# Nanobody mutations at a mixed nonpolar and acidic site on an McjB domain protein

A surface that mixes hydrophobic side chains, carboxylates and exposed backbone asks a binder to bury nonpolar atoms without leaving polar ones unpaired. The site considered here, on the microcin J25-processing protein McjB C-terminal domain-containing protein from Pseudomonas, presents all three across its helices and loops.

Target sequence: MNRDELMNLFDPMQEAELECDGFSRVVASVLIEKGLKPTLMAGTLTIRDRSVQPHFWVTFDGWTIDYQVRRWLGNEPWIPHGVFHQSDTEAVYAGTEVAAYVIPTGIRTLMLMSTKDLISQSQG

Starting binder, a 116-residue nanobody (VHH): EVQLVESGGGLVQPGRSLTLSCAASGFSVSTAKLGWYRQAPGKQRELVAAINRGSLNYADSVKGRFTISRDNAKNSIYLQMNSLRPEDTALYYCAAVPRRTDDVYWGQGTQVTVSS

Co-folded model of the target and the binder:
Amino acid sequence: MNRDELMNLFDPMQEAELECDGFSRVVASVLIEKGLKPTLMAGTLTIRDRSVQPHFWVTFDGWTIDYQVRRWLGNEPWIPHGVFHQSDTEAVYAGTEVAAYVIPTGIRTLMLMSTKDLISQSQG
Amino acid sequence: EVQLVESGGGLVQPGRSLTLSCAASGFSVSTAKLGWYRQAPGKQRELVAAINRGSLNYADSVKGRFTISRDNAKNSIYLQMNSLRPEDTALYYCAAVPRRTDDVYWGQGTQVTVSS
């Protein structure tokens, strides 16, 4: 899958307000269910003088998938978000692979329920 | 401590109605993702209905017959089950994902039996 395909698949999941562990496990589950081989990672994320631990992210086909960076480390333009190559960013990921599995569809449906209907939506 | 306590199950005849209730504590139902699941003997637990704020999801087998709702003042979740069928017989579970959590919390379950 290319970057645009990954973004189309996972950008909508942002409305679910999951934490980095839950978000990353759902990302891994979706990719595994498609017959792909993602890597679910746990460890430390550092950008300049800011860091978070524990942090969870997914790697797949050279992509880093991490929609939770800005929740923890800020919203400056140099803070990455979504689907990116780590080498194009200032982000330093240090961690180990953890086990990933397919989350049953009924449980995943509840986890992904959107919050947007109760929060004013801005275009943009 | 998060807790979910279901009630309202029982034995009912086909075509009748039943209301399940779930009292929640340790989080606010107003901001949580909330669901009702059921498990018939020998089958996998399945999602019946879910609500997150204004978004709704229903299993195809219950659309038009079942309604999920919540009462924020009582911190409670409900499942109104109309036009009950024998195939609705199952152990029904209340479930919640509190805001900004990754865990699904479960109640103990309440049995619904639909039989002539």
């Amino acid at each position: 899958m290319n970057r645009d395909e990954l973004m189309n698949l996972f950008d909508p999941m942002q409305e679910a307000e999951l934490e980095c562990d839950g978000f990353s496990r759902v990302v891994a589950s979706v990719l595994i269910e498609k017959g792909l081989k993602p890597t679910l990672m746990a460890g430390t994320l550092t950008i300049r003088d800011r860091s978070v631990q524990p942090h969870f992210w997914v790697t797949f086909d050279g992509w880093t998938i991490d929609y939770q960076v800005r929740r923890w480390l800020g919203n400056e333009p140099w803070i990455p978000h979504g689907v990116f190559h780590q080498s194009d960013t200032e982000a330093v990921y240090a961690g180990t692979e953890v086990a990933a599995y397919v989350i049953p569809t009924g449980i995943r449906t509840l986890m992904l329920m959107s919050t947007k209907d109760l929060i004013s939506q801005s275009q943009g | 401590e998060v807790q979910l306590v279901e009630s309202g199950g029982g034995l009912v005849q086909p075509g009748r109605s039943l209301t399940l209730s779930c009292a929640a504590s340790g989080f606010s139902v107003s901001t949580a993702k909330l669901g009702w699941y059921r498990q018939a003997p020998g089958k996998q637990r399945e999602l019946v209905a879910a609500i997150n704020r204004g978004s709704l999801n229903y299993a195809d087998s219950v659309k038009g017959r079942f309604t999920i709702s919540r009462d924020n003042a009582k911190n409670s979740i409900y499942l109104q089950m109309n036009s009950l069928r024998p195939e609705d017989t199952a152990l029904y579970y209340c479930a919640a994902v509190p805001r900004r959590t990754d865990d699904v919390y479960w109640g103990q379950g309440t049995q619904v039996t639909v039989s002539s």

Numbering is sequential along each chain and follows no antibody scheme. All structures and effects on binding come from computation, and none is measured. Each mutant is made from and compared with the working design, the best variant up to that point.

## Arg53Leu

Binder Arg53, in CDR2, rests against target Thr115. Introducing Arg53Leu lowers the predicted affinity. The mutant has no reliably modelled binding position, so its contacts are unknown. Leucine may be too short or too nonpolar to replace arginine beside this loop.

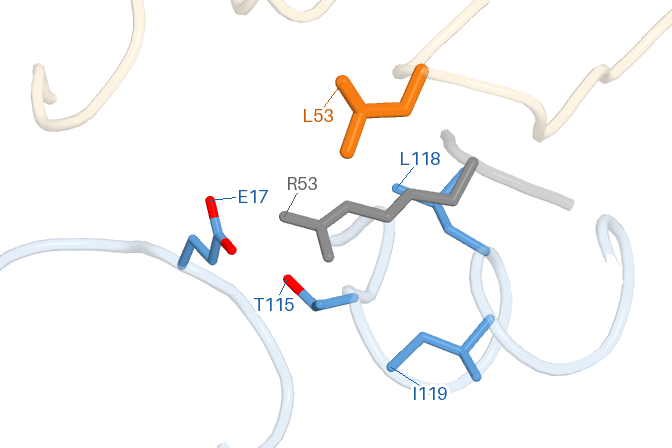
Arg53Leu near target Glu17, Thr115, Leu118 and Ile119, with the old side chain in gray, the new one in orange and target residues in blue. These views use one predicted model apiece and draw its polar contacts as dashes; the text follows the consensus of the predictions, so the two can differ.

## Gly35Val

Gly35Val adds a branched side chain in CDR1, where the glycine only grazes target Leu110. According to the prediction, it makes the binder worse at holding the target. The geometry of the complex becomes uncertain, possibly because there is little room for valine here.

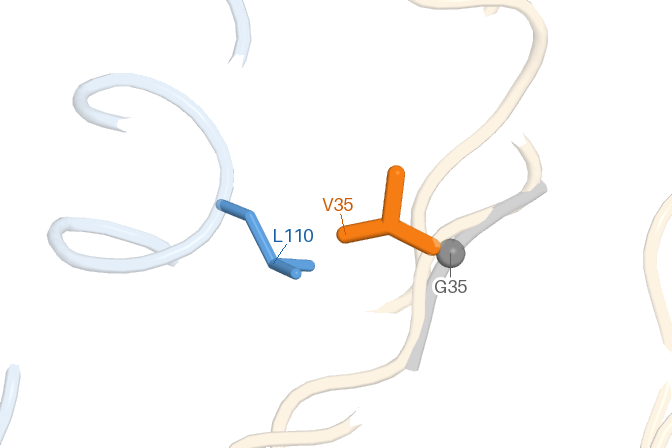
Gly35Val, laid onto the working design's pose, beside target Leu110.

## Lys33Ser

Binder Lys33, in CDR1, lies against target Leu110, Met111 and Met113 and hydrogen-bonds to the Met111 backbone. The expected effect of Lys33Ser on affinity is detrimental. No dependable arrangement of the complex emerges. Serine probably cannot replace either lysine's hydrocarbon stem or the reach of its amine.

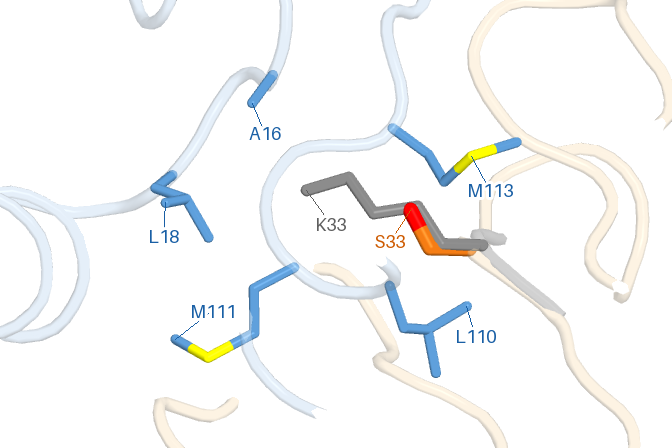
Lys33Ser, laid onto the working design's pose, with target Ala16, Leu110, Met111 and Met113.

## Asn52Tyr

Binder Asn52, in CDR2, touches target Met113 and hydrogen-bonds to the backbone of Met113 and Ser114. Asn52Tyr is expected to strengthen the complex greatly.

Tyrosine gives up those backbone bonds, but packs against both residues and forms a hydrogen bond to target Glu17. The likely advantage is a ring that covers more of one loop while carrying a hydroxyl across to another. Tyr52 enters the working design.

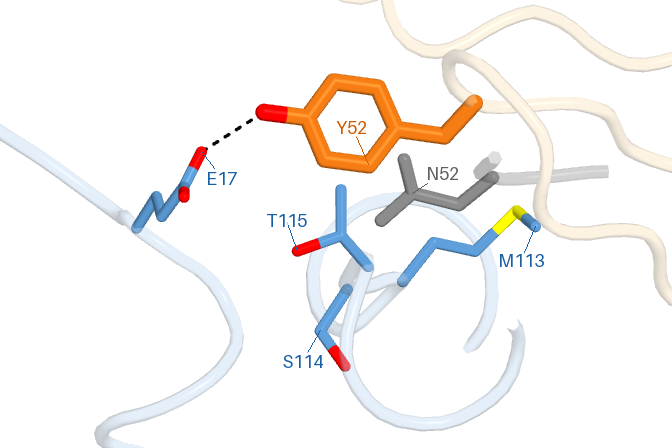
Asn52Tyr with target Glu17, Met113, Ser114 and Thr115.

## Val97Ala

Binder Val97, in CDR3, sits against target Leu110. With Val97Ala installed, the nanobody is predicted to be an inferior binder. Alanine keeps no consistent target contact, although binder Lys33 gains a hydrogen bond to the target Met113 backbone. Removing two methyl groups probably leaves the leucine less well buried.

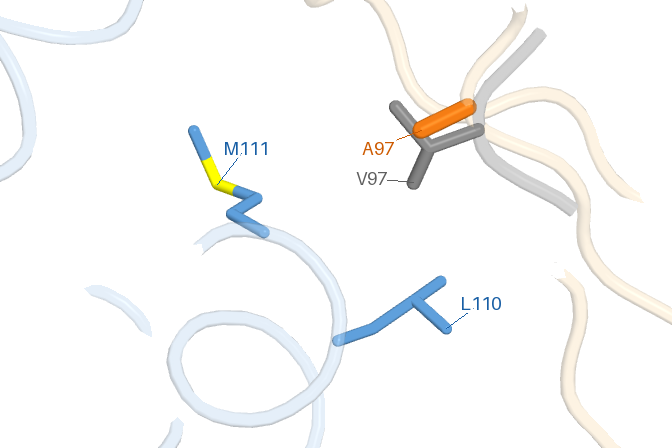
Val97Ala with target Leu110 and Met111.

## Leu56Met and Asn57His

This mutant changes two CDR2 neighbors: Leu56, which brushes target Met113 and Gln121, and Asn57, which brushes target Thr109 and Met113. Introducing Leu56Met and Asn57His keeps the predicted affinity about the same.

Met56 remains peripheral, His57 packs more fully against Thr109 and Met113, and binder Asp102 gains contact with target Leu18. The added contacts bring no evident net benefit, and neither mutation is retained.

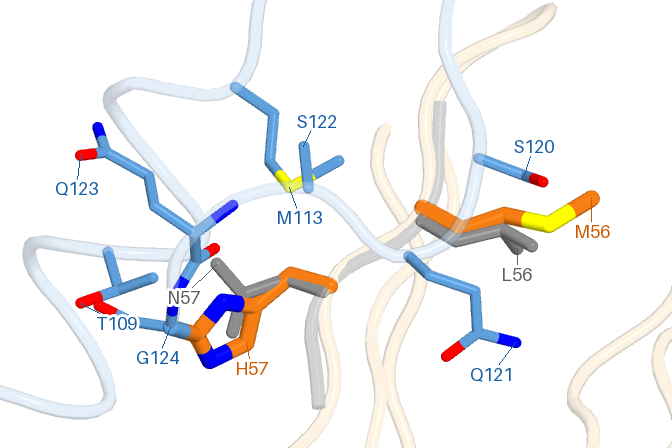
Leu56Met and Asn57His with target Thr109, Met113 and the stretch from Ser120 to Gly124.

## Tyr52Leu

Binder Tyr52 links target Glu17 with Met113 and Ser114. According to the prediction, Tyr52Leu makes the binder far worse at holding the target. The mutant cannot be placed on the target with confidence. Leucine is shorter and has no side-chain hydrogen-bond donor, which suggests that hydrophobic bulk alone is insufficient here.

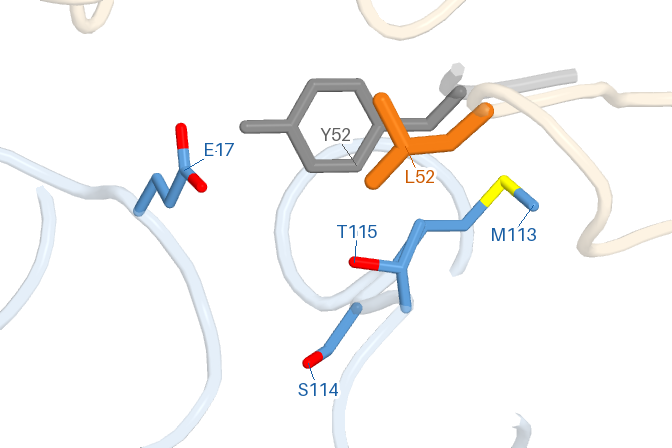
Tyr52Leu with target Glu17, Met113, Ser114 and Thr115.

## Leu56Ser

Binder Leu56 makes only glancing contact with target Met113 and Gln121. The computed effect of Leu56Ser on affinity is strongly detrimental. Serine still grazes Met113, and the contacts do not explain so large a loss. A larger nonpolar residue may support the shape of CDR2, which would fit the tolerance of methionine alongside His57.

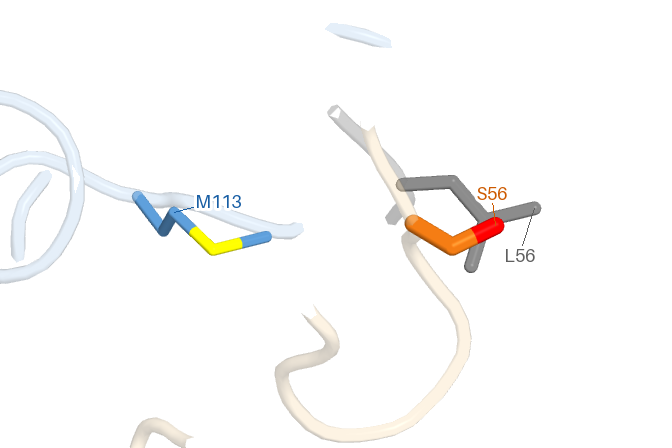
Leu56Ser beside target Met113.

## Gly54Glu and Arg100Gly

Binder Gly54, in CDR2, lightly touches target Leu118, while binder Arg100, in CDR3, holds its positive charge near target Arg71. Together, Gly54Glu and Arg100Gly are expected to strengthen the complex.

Glu54 has no persistent target contact, and Gly100 only skims target Glu19. Relief of repulsion between the arginines is a plausible reason, but neither mutation is tested alone, so the gain belongs to the pair. Both join Tyr52 in the working design.

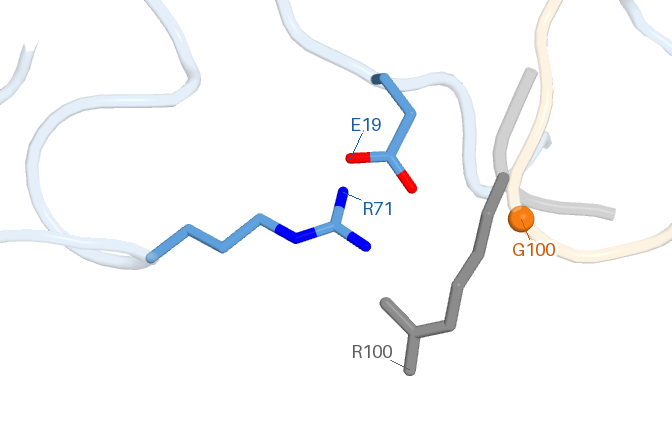
Arg100Gly with target Glu19 and Arg71.

## Tyr52Pro

Tyr52Pro replaces the binder side chain that bonds to target Glu17 and covers Met113 and Ser114. With it installed, the nanobody is predicted to be a far inferior binder. No trustworthy binding mode is found. Proline lacks tyrosine's reach and polar tip, and its constrained backbone may also distort CDR2.

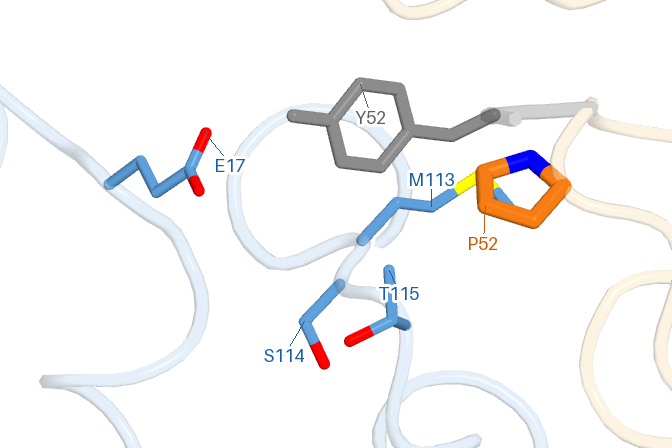
Tyr52Pro, laid onto the working design's pose, with target Glu17, Met113, Ser114 and Thr115.

## Leu34Tyr and Gly100Asn

Binder Leu34, in CDR1, makes marginal contact with target Leu110, as binder Gly100 does with target Glu19. Introducing Leu34Tyr and Gly100Asn sharply lowers the predicted affinity.

Both new residues keep those faint contacts, and binder Tyr37 gains packing against target Ile107, so the contacts do not account for the decline. Tyrosine might crowd the nanobody's interior, or CDR3 might lose useful flexibility, but this mutant cannot separate the two.

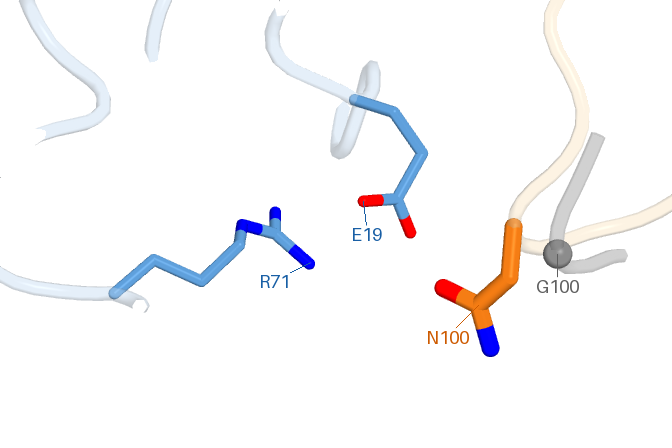
Gly100Asn with target Glu19 and Arg71.

## Val97Ile

Val97Ile adds one carbon to the binder side chain that meets target Leu110. According to the prediction, it makes the binder better at holding the target.

Isoleucine retains Leu110 and also reaches target Met111. The order of alanine, valine and isoleucine suggests that fuller nonpolar coverage of this helix is favorable. Ile97 is carried into the working design.

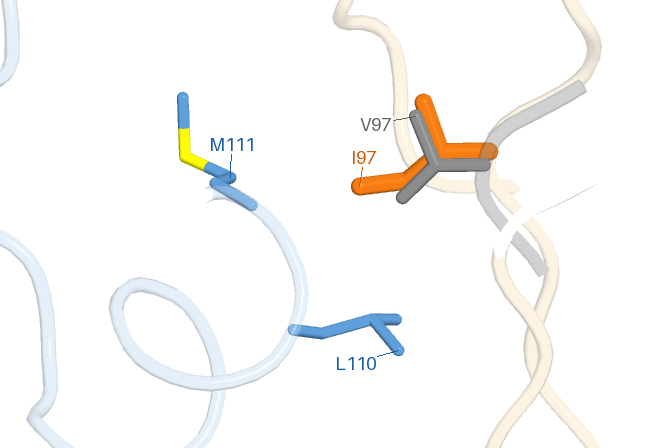
Val97Ile with target Leu110 and Met111.

## Asp102Pro

Binder Asp102, in CDR3, nestles against target Glu19 and Gly22 and hydrogen-bonds to the backbone of both, despite the nearby negative charge of target Asp21. The expected effect of Asp102Pro on affinity is detrimental.

Proline touches Asp21 but loses those bonds, while binder Lys33 gains a bond to the target Met113 backbone. Aspartate's hydrogen bonds appear to outweigh its repulsion, although proline's rigidity could also contribute.

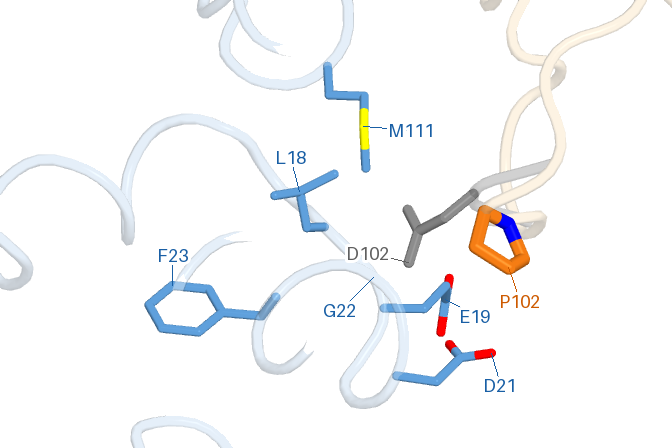
Asp102Pro with target Leu18, Glu19, Asp21 and Gly22.

## Leu34Ile and Asp102Glu

Binder Leu34 lies at the fringe of target Leu110, and binder Asp102 engages the target backbone at Glu19 and Gly22. Leu34Ile with Asp102Glu is expected to weaken the complex.

Ile34 stays marginal. Glu102 contacts target Leu18, Glu19 and Gly22 and keeps the bond to Glu19, but not that to Gly22. Binder Val104 gains contact with target Ile107, while binder Lys33 and Asn57 lose their packing against target Met113. The longer acid may fit the backbone less well, though a contribution from Ile34 cannot be excluded.

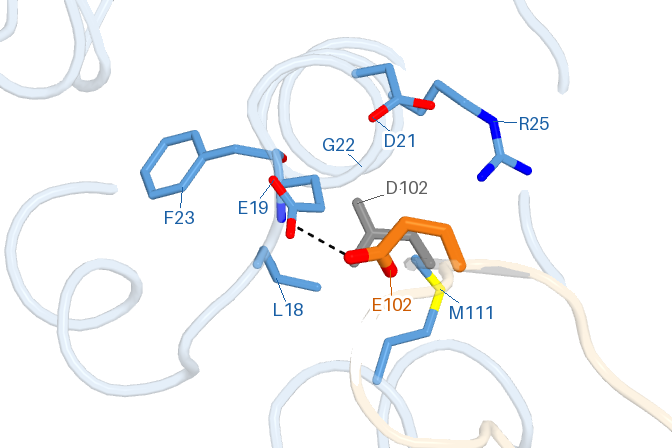
Asp102Glu with target Leu18, Glu19, Asp21 and Gly22.

## Tyr52Arg

Binder Tyr52 offers its hydroxyl to target Glu17 and lies along Met113 and Ser114. With Tyr52Arg installed, the nanobody is predicted to be a roughly equivalent binder.

Arginine preserves that packing, forms a salt bridge with Glu17 and hydrogen-bonds to the backbone of target Ala16 and Met113. Binder Asn57 loses its packing against Met113. Tyrosine and arginine both carry a donor at the end of a long side chain, which may explain their advantage over asparagine, leucine and proline. The working design keeps Tyr52.

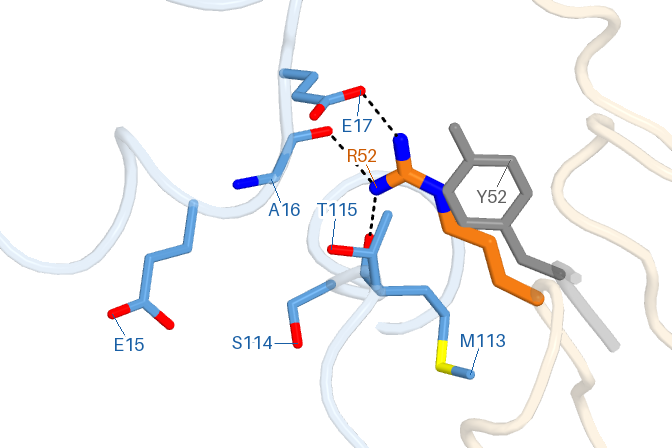
Tyr52Arg with target Ala16, Glu17, Met113 and Ser114.

## Ile97Thr and Asp102Gly

Binder Ile97 covers target Leu110 and Met111, and binder Asp102 bonds to the backbone of target Glu19 and Gly22. Introducing Ile97Thr and Asp102Gly greatly lowers the predicted affinity.

Thr97 only brushes Leu110 and Met111, and Gly102 only brushes Gly22 and Met111. Packing is also lost between binder Tyr37 and target Leu110, and between binder Asn57 and target Met113. A new backbone hydrogen bond from binder Gly100 to target Glu19 and contact between binder Thr101 and target Asp21 do not compensate. Weakening a nonpolar and a polar anchor together probably causes the loss, with the share of each unresolved.

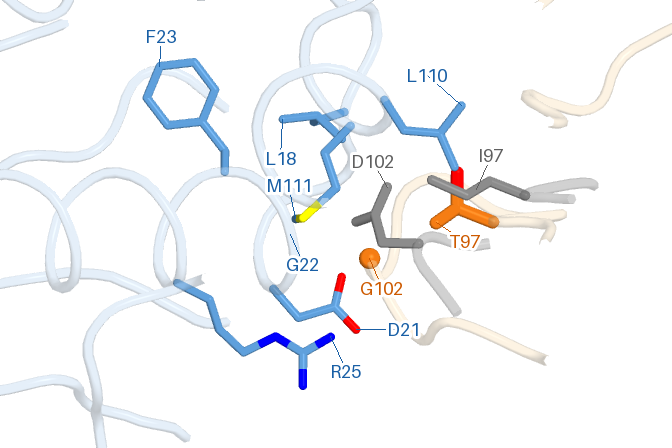
Ile97Thr and Asp102Gly with target Asp21, Gly22, Leu110 and Met111.

## The design with Asn52Tyr, Gly54Glu, Val97Ile and Arg100Gly

The best design of the series carries these four mutations. It is predicted to bind far better than the starting nanobody, and its interface is modelled with confidence.

Final sequence: EVQLVESGGGLVQPGRSLTLSCAASGFSVSTAKLGWYRQAPGKQRELVAAIYRESLNYADSVKGRFTISRDNAKNSIYLQMNSLRPEDTALYYCAAIPRGTDDVYWGQGTQVTVSS

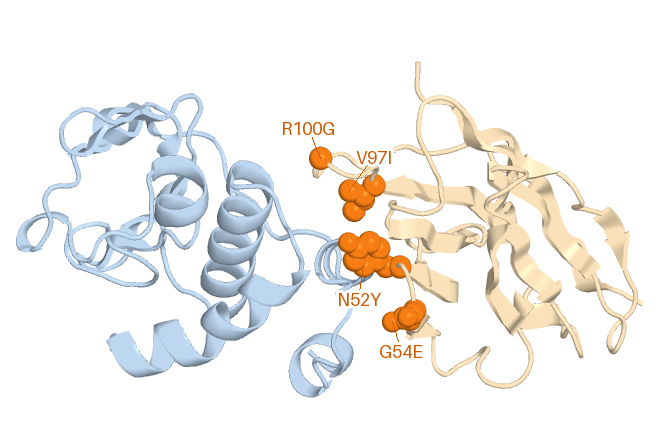
The whole final complex, with the target in pale blue, the binder in pale orange and the side chains that differ from the start as orange spheres.

## What the predictions favor at this site

The predictions favor nonpolar coverage of target Leu110, Met111 and Met113. Isoleucine is the best residue tried at binder position 97, and Lys33 supplies both a long stem and hydrogen bonds to the backbone of target Ala16 and Met111. Framework residues Tyr37, Leu47 and Trp106 cover the target helix from Gly106 to Leu110, and binder Ala50 meets Met113, although no mutant tests these positions.

Around that patch, the models favor polar groups with suitable reach. Binder position 52 does best with a long donor, tyrosine or arginine, that lies along target Met113 and Ser114 and extends to Glu17. Aspartate is preferred at binder position 102, where it bonds to the backbone of target Glu19 and Gly22. Binder Glu54 and Gly100 are favored as a pair, perhaps because they leave no arginine facing target Arg71.

The predictions argue against shortening binder Lys33 or the side chain at 97, placing leucine or proline at 52, and exchanging Arg53 for leucine or Asp102 for proline. They also call for care at positions with little target contact: Gly35Val, Leu56Ser and both double mutants that alter Leu34 all lower the predicted affinity.